User: A tryptophan on a target loop stands out at this binding site. The target is a dinitrogenase iron-molybdenum cofactor biosynthesis domain-containing protein from Campylobacterota, and the binder is a nanobody.

Target sequence: MKIIITSDGEWMNSKFCPHFEECKYIILYDTKTKEYSSMKSPAYQTKDKNKLISFLKAIFMKNIITGKDIDDKYFKIYIPQKKEATIEEVLIEFLESLNI

Starting nanobody: EVQLQESGGGLVQAGGSLRLSCAASGRTSSISGIGWFRQAPGKEREFVAEIMLRLGATYYADSVKGRFTISRDNAKNTVYLQMNSLKPEDTAVYYCAARGAGSDEPDYWGQGTQVTVSS

The two are predicted to dock like this:
Amino acid sequence: MKIIITSDGEWMNSKFCPHFEECKYIILYDTKTKEYSSMKSPAYQTKDKNKLISFLKAIFMKNIITGKDIDDKYFKIYIPQKKEATIEEVLIEFLESLNI
Amino acid sequence: EVQLQESGGGLVQAGGSLRLSCAASGRTSSISGIGWFRQAPGKEREFVAEIMLRLGATYYADSVKGRFTISRDNAKNTVYLQMNSLKPEDTAVYYCAARGAGSDEPDYWGQGTQVTVSS
Repeated sequence: MKIIITSDGEWMNSKFCPHFEECKYIILYDTKTKEYSSMKSPAYQTKDKNKLISFLKAIFMKNIITGKDIDDKYFKIYIPQKKEATIEEVLIEFLESLNI
Repeated sequence: EVQLQESGGGLVQAGGSLRLSCAASGRTSSISGIGWFRQAPGKEREFVAEIMLRLGATYYADSVKGRFTISRDNAKNTVYLQMNSLKPEDTAVYYCAARGAGSDEPDYWGQGTQVTVSS
């Protein structure tokens, strides 16, 4: 399973960003390989959520951890209970919710 | 304080392999990730790889993907860097580095171990 997390920074120990279109980075985590990568969000400069939505659809990313539902049936949105947390912490919360 | 001790560096021919070790001691509960940086003569220090101690998540610089593998022991006190298909451009001092939660830069550094890849 591949998961996208909205982030203030490039690393697993960076601060989770609950704001989908305002995040500076997105983190991609693969649960099968346990590898992650990061990139600047396509939405960051313009704060246009549609740029990030279009990008994620183009790379077939469905599982998103962010602060609120983005009202698009393509995506499965997980909203962390603890929003003041690191990327690793919100990711662990999500994975525990799936019993994996 | 956390102390980091590297070992396993040396001289190897191109195409060869080395395994670096980083032993962490002291207040290791305060660190969230351990990784490796390297610095070649006349160049800036660059990121190589990192492993997260809770999740086991790994991240690699593009220049080493598919050739290097970072791993940890079950006690999480030792981190390894398996370096395969080594190239002359991998020649550098390799530093173990550790970061705490929320840190964008490493908080702790080892003294470094020399890796030299001859053609």

How do they meet?

Reply: Every structure here, and every gain, loss or tie, is a computational estimate rather than a measurement. Numbering runs sequentially along each chain, with no antibody scheme.

The tryptophan, target W11, lies against binder F47 and Y59. The binder's CDR2 pairs with the target strand at K34 and Y36 and reaches the helix carrying E88, L91 and I92. CDR3 gathers around target loop residue N13. Each trial mutates the current lead, initially this design.

User: Trial 1 is T58R/R99H. I claim it binds better than the current lead. Agree or disagree?

Reply: Disagree; predicted binding is about equal, so the lead stays. In CDR2, R58 keeps threonine's backbone pairing with target K34 and Y36, while its additional hydrogen bond shifts from the K34 backbone to that of T33. In CDR3, H99 still touches target N13 and adds a hydrogen bond to it, but binder G102 loses its own. These exchanges may cancel.

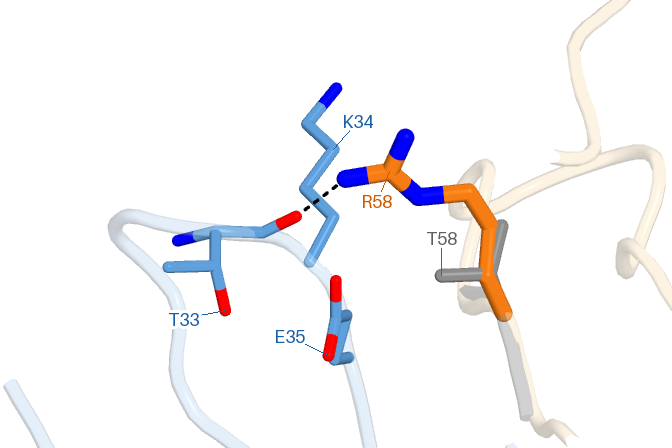
T58R beside target T33, K34 and E35, with the old side chain gray, the new one orange and target residues blue. In every panel, a dashed line is a polar contact in that particular model; a bond that most other predictions lack is treated as absent in the text.

User: Does S32G/L55Y disrupt association with the target?

Reply: Yes, severely in the prediction, and it is dropped. Binder S32 in CDR1 only grazes target N13 and E88, whereas L55 in CDR2 nestles against Y29, E88 and L91. Tyrosine may be too bulky there, but the variant has no reliable placement, and glycine could also loosen CDR1.

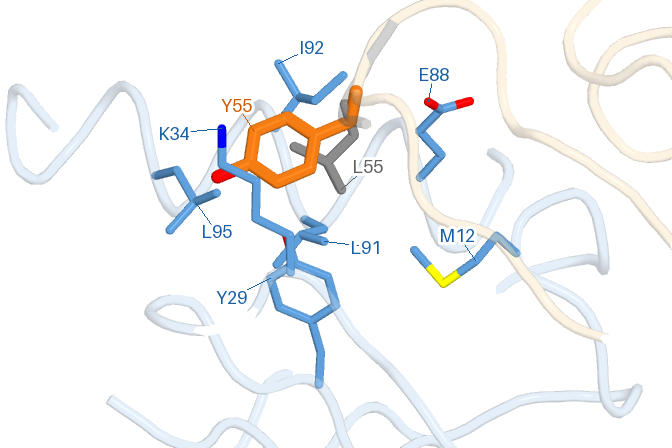
L55Y among target Y29, E88, L91 and I92.

User: Is L55Q/S103Q a stronger binder than the current lead?

Reply: No, it is predicted to be far weaker and is discarded. Again, no trustworthy complex emerges. Glutamine at binder 55 would bring a polar amide to a largely hydrophobic patch, a plausible cost. S103 in CDR3 bonds to target N13 through its backbone, which glutamine could in principle preserve, though its share of the loss is unknown.

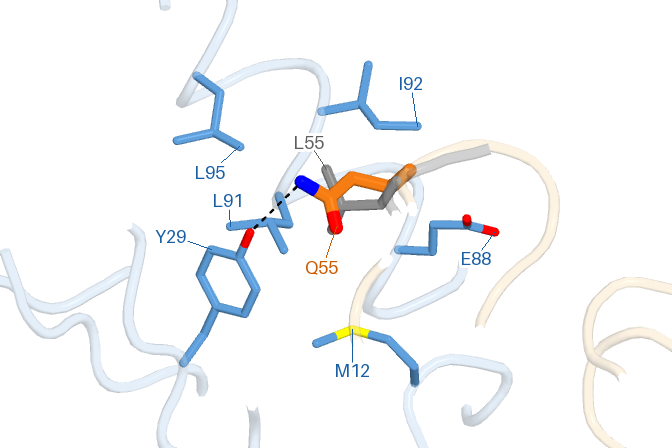
L55Q near target Y29, L91 and I92.

User: True or false: A57D/R99S weakens binding.

Reply: True, predicted binding falls sharply, so the lead stands. Binder A57 in CDR2 tucks against target M12, Y29 and Y36, where burying a carboxylate would probably be expensive. Serine at 99 also removes the long side chain resting on target N13. With the variant's position uncertain, both explanations are inferences.

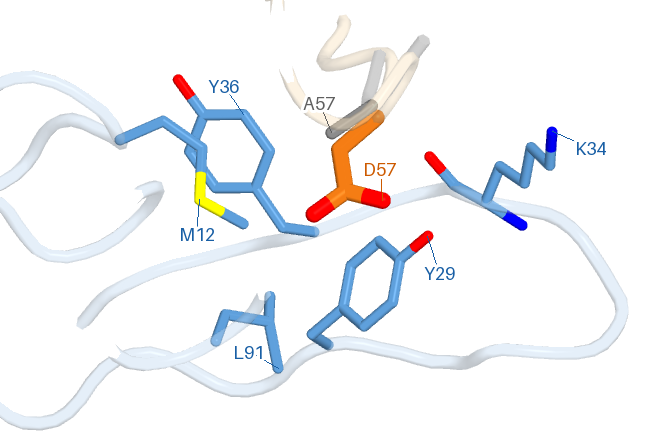
A57D near target M12, Y29 and Y36, with the variant superimposed on the earlier design's pose.

User: Rank T58L/A101K against the current lead: which binds more strongly?

Reply: The variant is predicted to be stronger and becomes the current lead. L58 retains the strand pairing, trading threonine's extra hydrogen bond for packing against target K34 and E35. In CDR3, A101 hardly reaches the target, but K101 forms a salt bridge with helix residue E89. Binder S32 also gains a hydrogen bond to target N13 as G102 loses one. Either mutation could supply the gain.

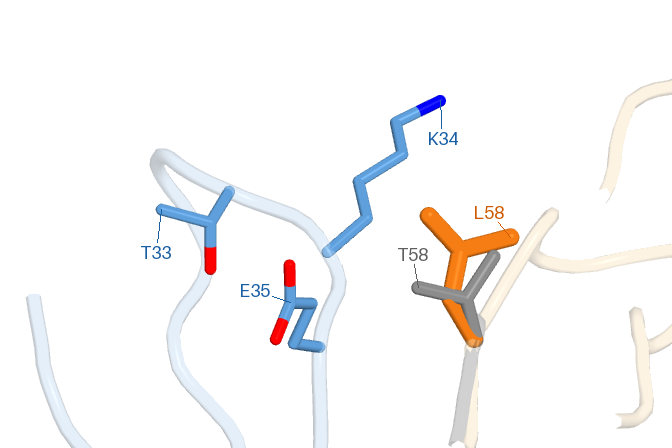
T58L alongside target T33, K34 and E35.

User: My claim is that L58S/S103A improves on that lead. Do you agree?

Reply: I disagree; it is predicted to bind worse and is set aside. Both positions keep their backbone hydrogen bonds, 58 to the target strand and 103 to N13. The visible loss is leucine's contact with target K34 and E35, which serine may be too short to replace. An effect of alanine on CDR3 remains possible.

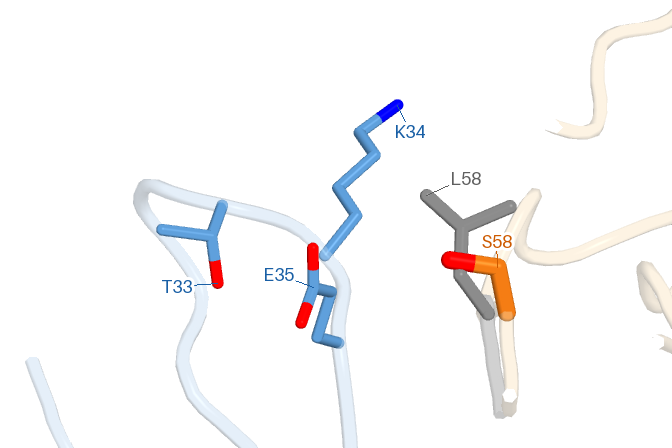
L58S next to target T33, K34 and E35.

User: Does R54K/Y59K disrupt association?

Reply: No, predicted association is promoted, and both CDR2 mutations carry forward. Y59 lies against target W11, Y36 and S37. K59 keeps the two aromatic contacts and adds hydrogen bonds to S38 and the E10 backbone. Lysine plausibly suits this spot because its hydrocarbon stem can rest on rings while its tip reaches oxygens. Meanwhile, K54 largely gives up arginine's contact with target I92, and binder A57 leaves Y29. The contacts point toward K59 without isolating it.

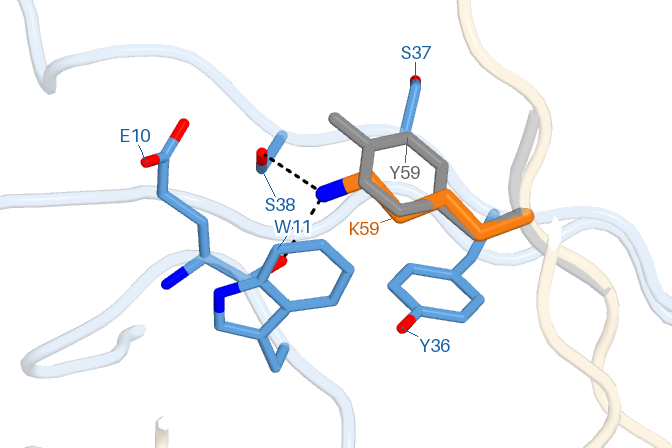
Y59K with target E10, W11, Y36 and S38.

User: Is L55I/K101T stronger than the current lead?

Reply: No, they are equivalent in the prediction, and the lead is retained. I55 keeps target E88 and L91 and adds I92, but loses Y29 and the backbone hydrogen bond to E88. T101 gives up the E89 salt bridge with nothing lasting in return. That bridge appears dispensable, unless isoleucine compensates.

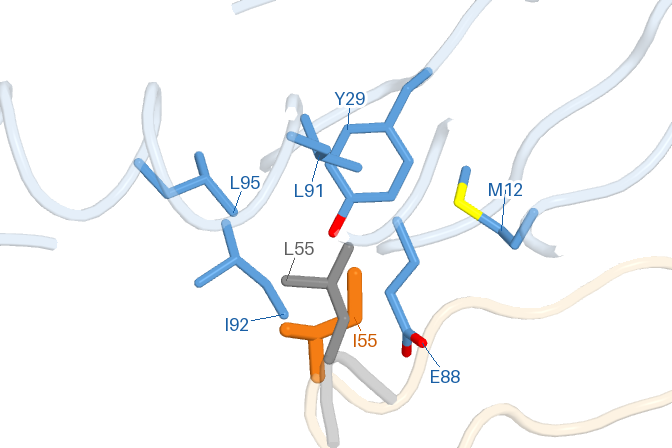
L55I near target Y29, E88, L91 and I92.

User: True or false: K54R/L58E makes a weaker binder.

Reply: False; predicted binding barely shifts, so neither mutation is adopted. R54 regains target I92. E58 preserves the strand pairing but loses leucine's packing and sits near the like-charged target E35. Elsewhere, binder E50 bonds to Y36 and A57 returns to Y29. These gains may offset a cost, but leucine's packing does not look essential.

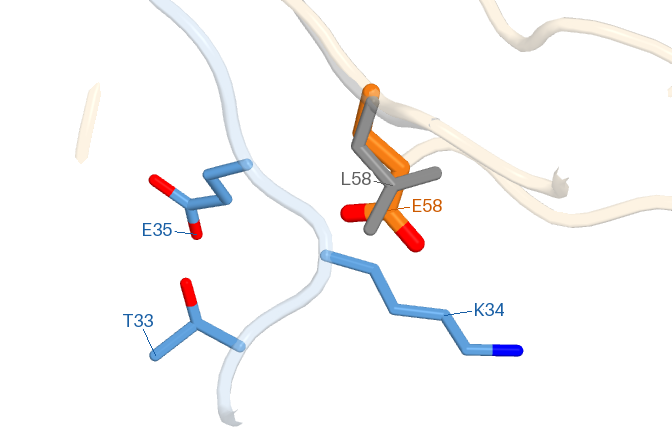
L58E beside target K34 and E35.

User: Which ranks higher, R99D/G102L or the current lead?

Reply: Neither; their predicted binding looks equivalent, and the lead stays. D99 replaces arginine's packing on target W11 and N13 with a hydrogen bond to N13. L102 settles against target loop residue T86, which glycine only brushes, and binder E50 bonds to Y36. Position 99 apparently need not be positive.

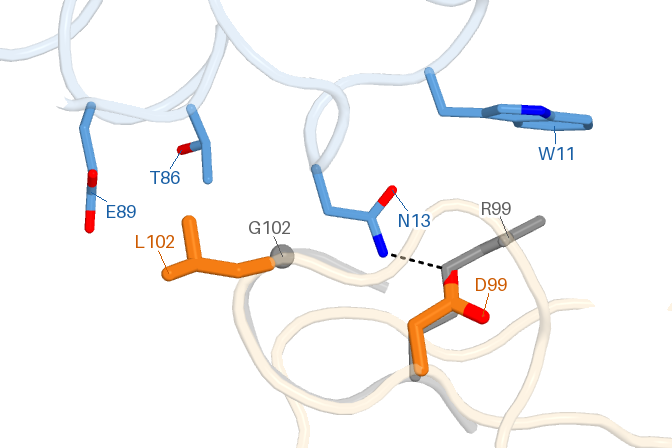
R99D/G102L with target W11, N13 and T86.

User: Suppose I claim K59Y/D104S binds better. Agree or disagree?

Reply: Disagree; it is predicted to bind far worse and is rejected. Y59 still contacts target W11 and Y36 but forfeits the hydrogen bonds to E10 and S38. In CDR3, D104 bonds to target S14, whereas S104 merely grazes W11. Binder S32 also loses its bond to N13. Shedding polar contacts in several places may explain the drop.

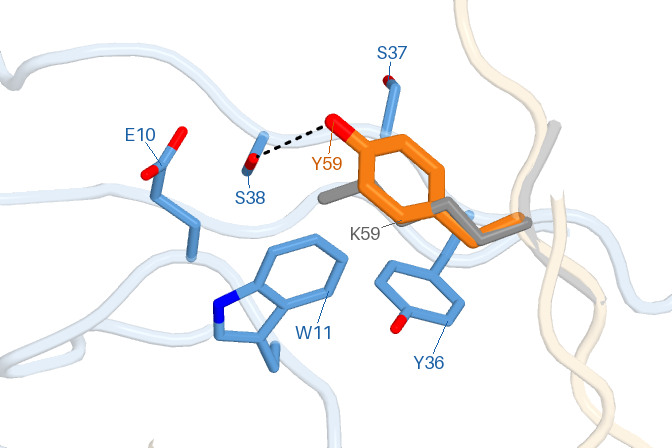
K59Y near target E10, W11, Y36 and S38.

User: Does K59Y/G102Y disrupt association?

Reply: No, predicted association is unaffected, leaving the lead in place. Y59 again loses lysine's hydrogen bonds, and binder S32 loses its bond to N13. Y102, however, spreads across target S14, K15, A85 and T86, pairs backbones with N13 and hydrogen-bonds to the A85 backbone. CDR2 also gains contacts with N13 and the helix. Gains and losses plausibly balance.

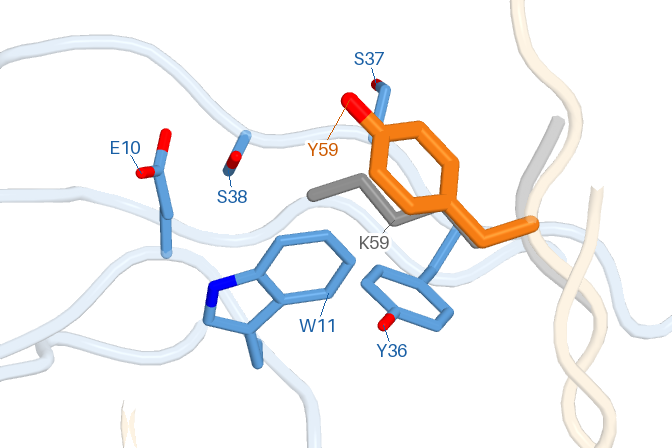
K59Y beside target W11, Y36 and S38.

User: Is S32D/G102Y stronger than the current lead?

Reply: Yes, it is predicted to be stronger and takes over as lead. Y102 makes the same broad contacts, now with K59 intact. Its ring and hydroxyl seem suited to spanning two target loops that glycine scarcely touches. D32 trades serine's hydrogen bond for packing on target N13 and approaches the like-charged E88, hardly an obvious advantage. Binder E50, L55 and A57 gain contacts with Y36, I92 and Y29, respectively. Tyrosine is the likelier contributor, though it is not tested alone.

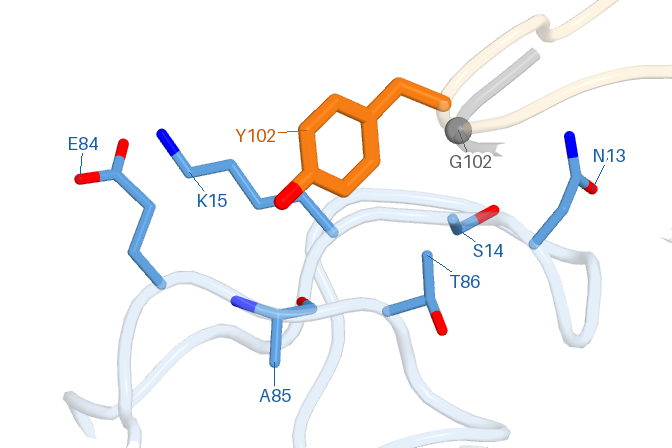
G102Y among target N13, S14, K15, A85 and T86.

User: True or false: L55N/A57W weakens binding.

Reply: True, the prediction is weaker, so it is not kept. W57 reaches much further than alanine, touching target M12, K34, E88, L91, I92 and L95 and hydrogen-bonding to Y29, though it loses Y36. N55 retains only I92, and binder M52, L58 and Y102 each lose a contact. The large ring may crowd its neighbours, or it may simply fail to make up for the missing leucine.

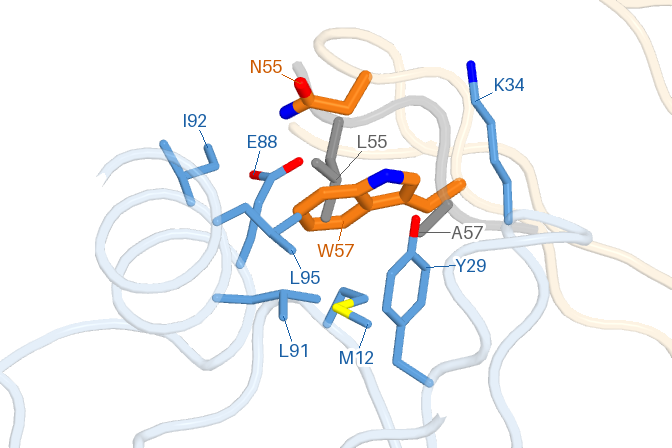
L55N/A57W near target M12, Y29, L91, I92 and L95.

User: Rank K54L/K59Y against the current lead.

Reply: The lead is predicted to bind more strongly and remains. L54 contacts target E88 and I92, with a backbone hydrogen bond to E88, where lysine only skims the helix. Y59 once more loses the bonds to target E10 and S38. No variant restoring this tyrosine comes out ahead, which suggests that those bonds matter.

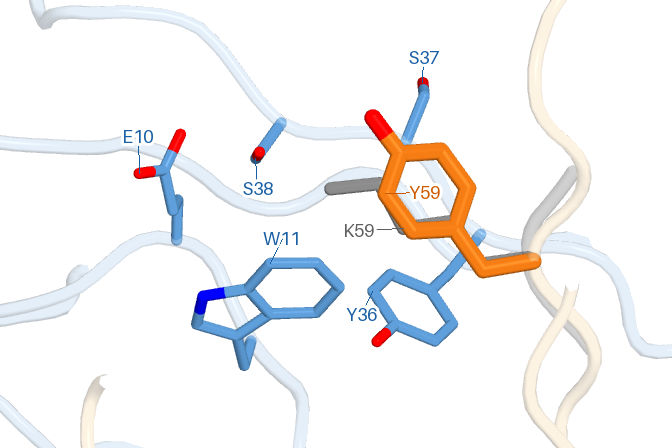
K59Y with target E10, W11, Y36 and S38.

User: I claim L55V/Y102I is a better binder. Do you agree?

Reply: No, its predicted binding is worse, and it is dropped. V55 holds the target helix but loses Y29, as isoleucine does without an overall penalty. I102 keeps the N13 backbone pairing and contacts with K15 and T86, but loses S14 and A85, including the hydrogen bond. Binder D32 also leaves N13, and E50 loses its bond to Y36. Reduced coverage by both smaller side chains is a plausible cause.

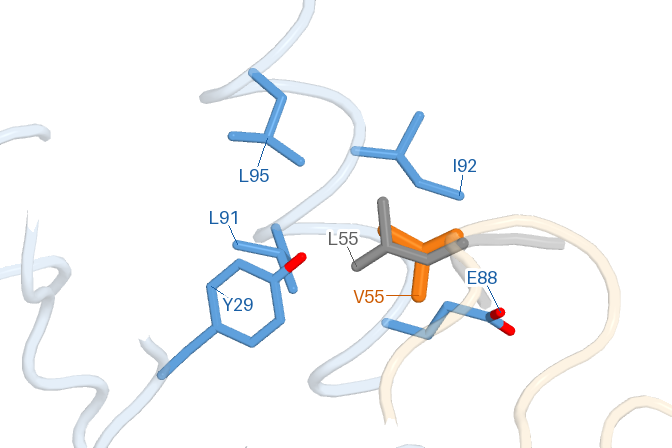
L55V near target Y29, E88, L91 and I92.

User: Which design comes out best overall?

Reply: The lead from trial 13, carrying S32D/R54K/T58L/Y59K/A101K/G102Y. It is predicted to bind far better than the start, with a confidently modelled interface.

Final sequence: EVQLQESGGGLVQAGGSLRLSCAASGRTSSIDGIGWFRQAPGKEREFVAEIMLKLGALKYADSVKGRFTISRDNAKNTVYLQMNSLKPEDTAVYYCAARGKYSDEPDYWGQGTQVTVSS

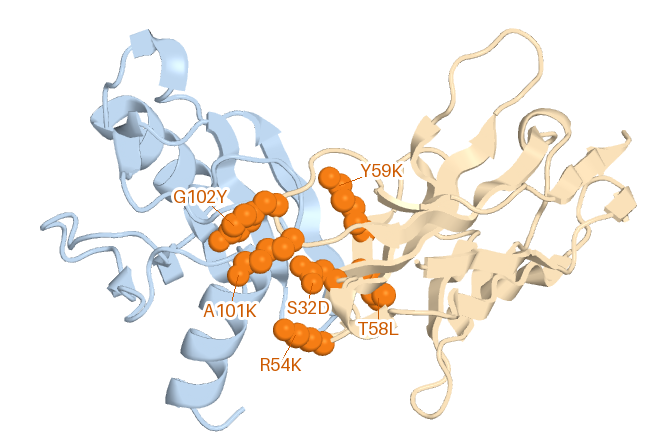
The whole final complex, with the target pale blue, the binder pale orange and side chains that differ from the start as orange spheres.

User: What does this target want from a binder?

Reply: The predictions favor a CDR2 that pairs with the target strand at K34 and Y36 through binder position 58. Several side chains preserve that pairing, and leucine adds packing. They favor leucine or isoleucine at 55 against the helix around L91, a small alanine at 57 beside M12, and lysine at 59 lying on W11 and Y36 while bonding to E10 and S38. In CDR3, they favor backbone hydrogen bonds to target N13 and tyrosine at 102 reaching A85 and T86. Binder positions 54, 99 and 101 appear more tolerant.

They disfavor polar or bulky replacements at 55, aspartate or tryptophan at 57, serine at 58 or 104, and restoring tyrosine at 59. Because every trial pairs two mutations, these preferences for individual residues remain inferences.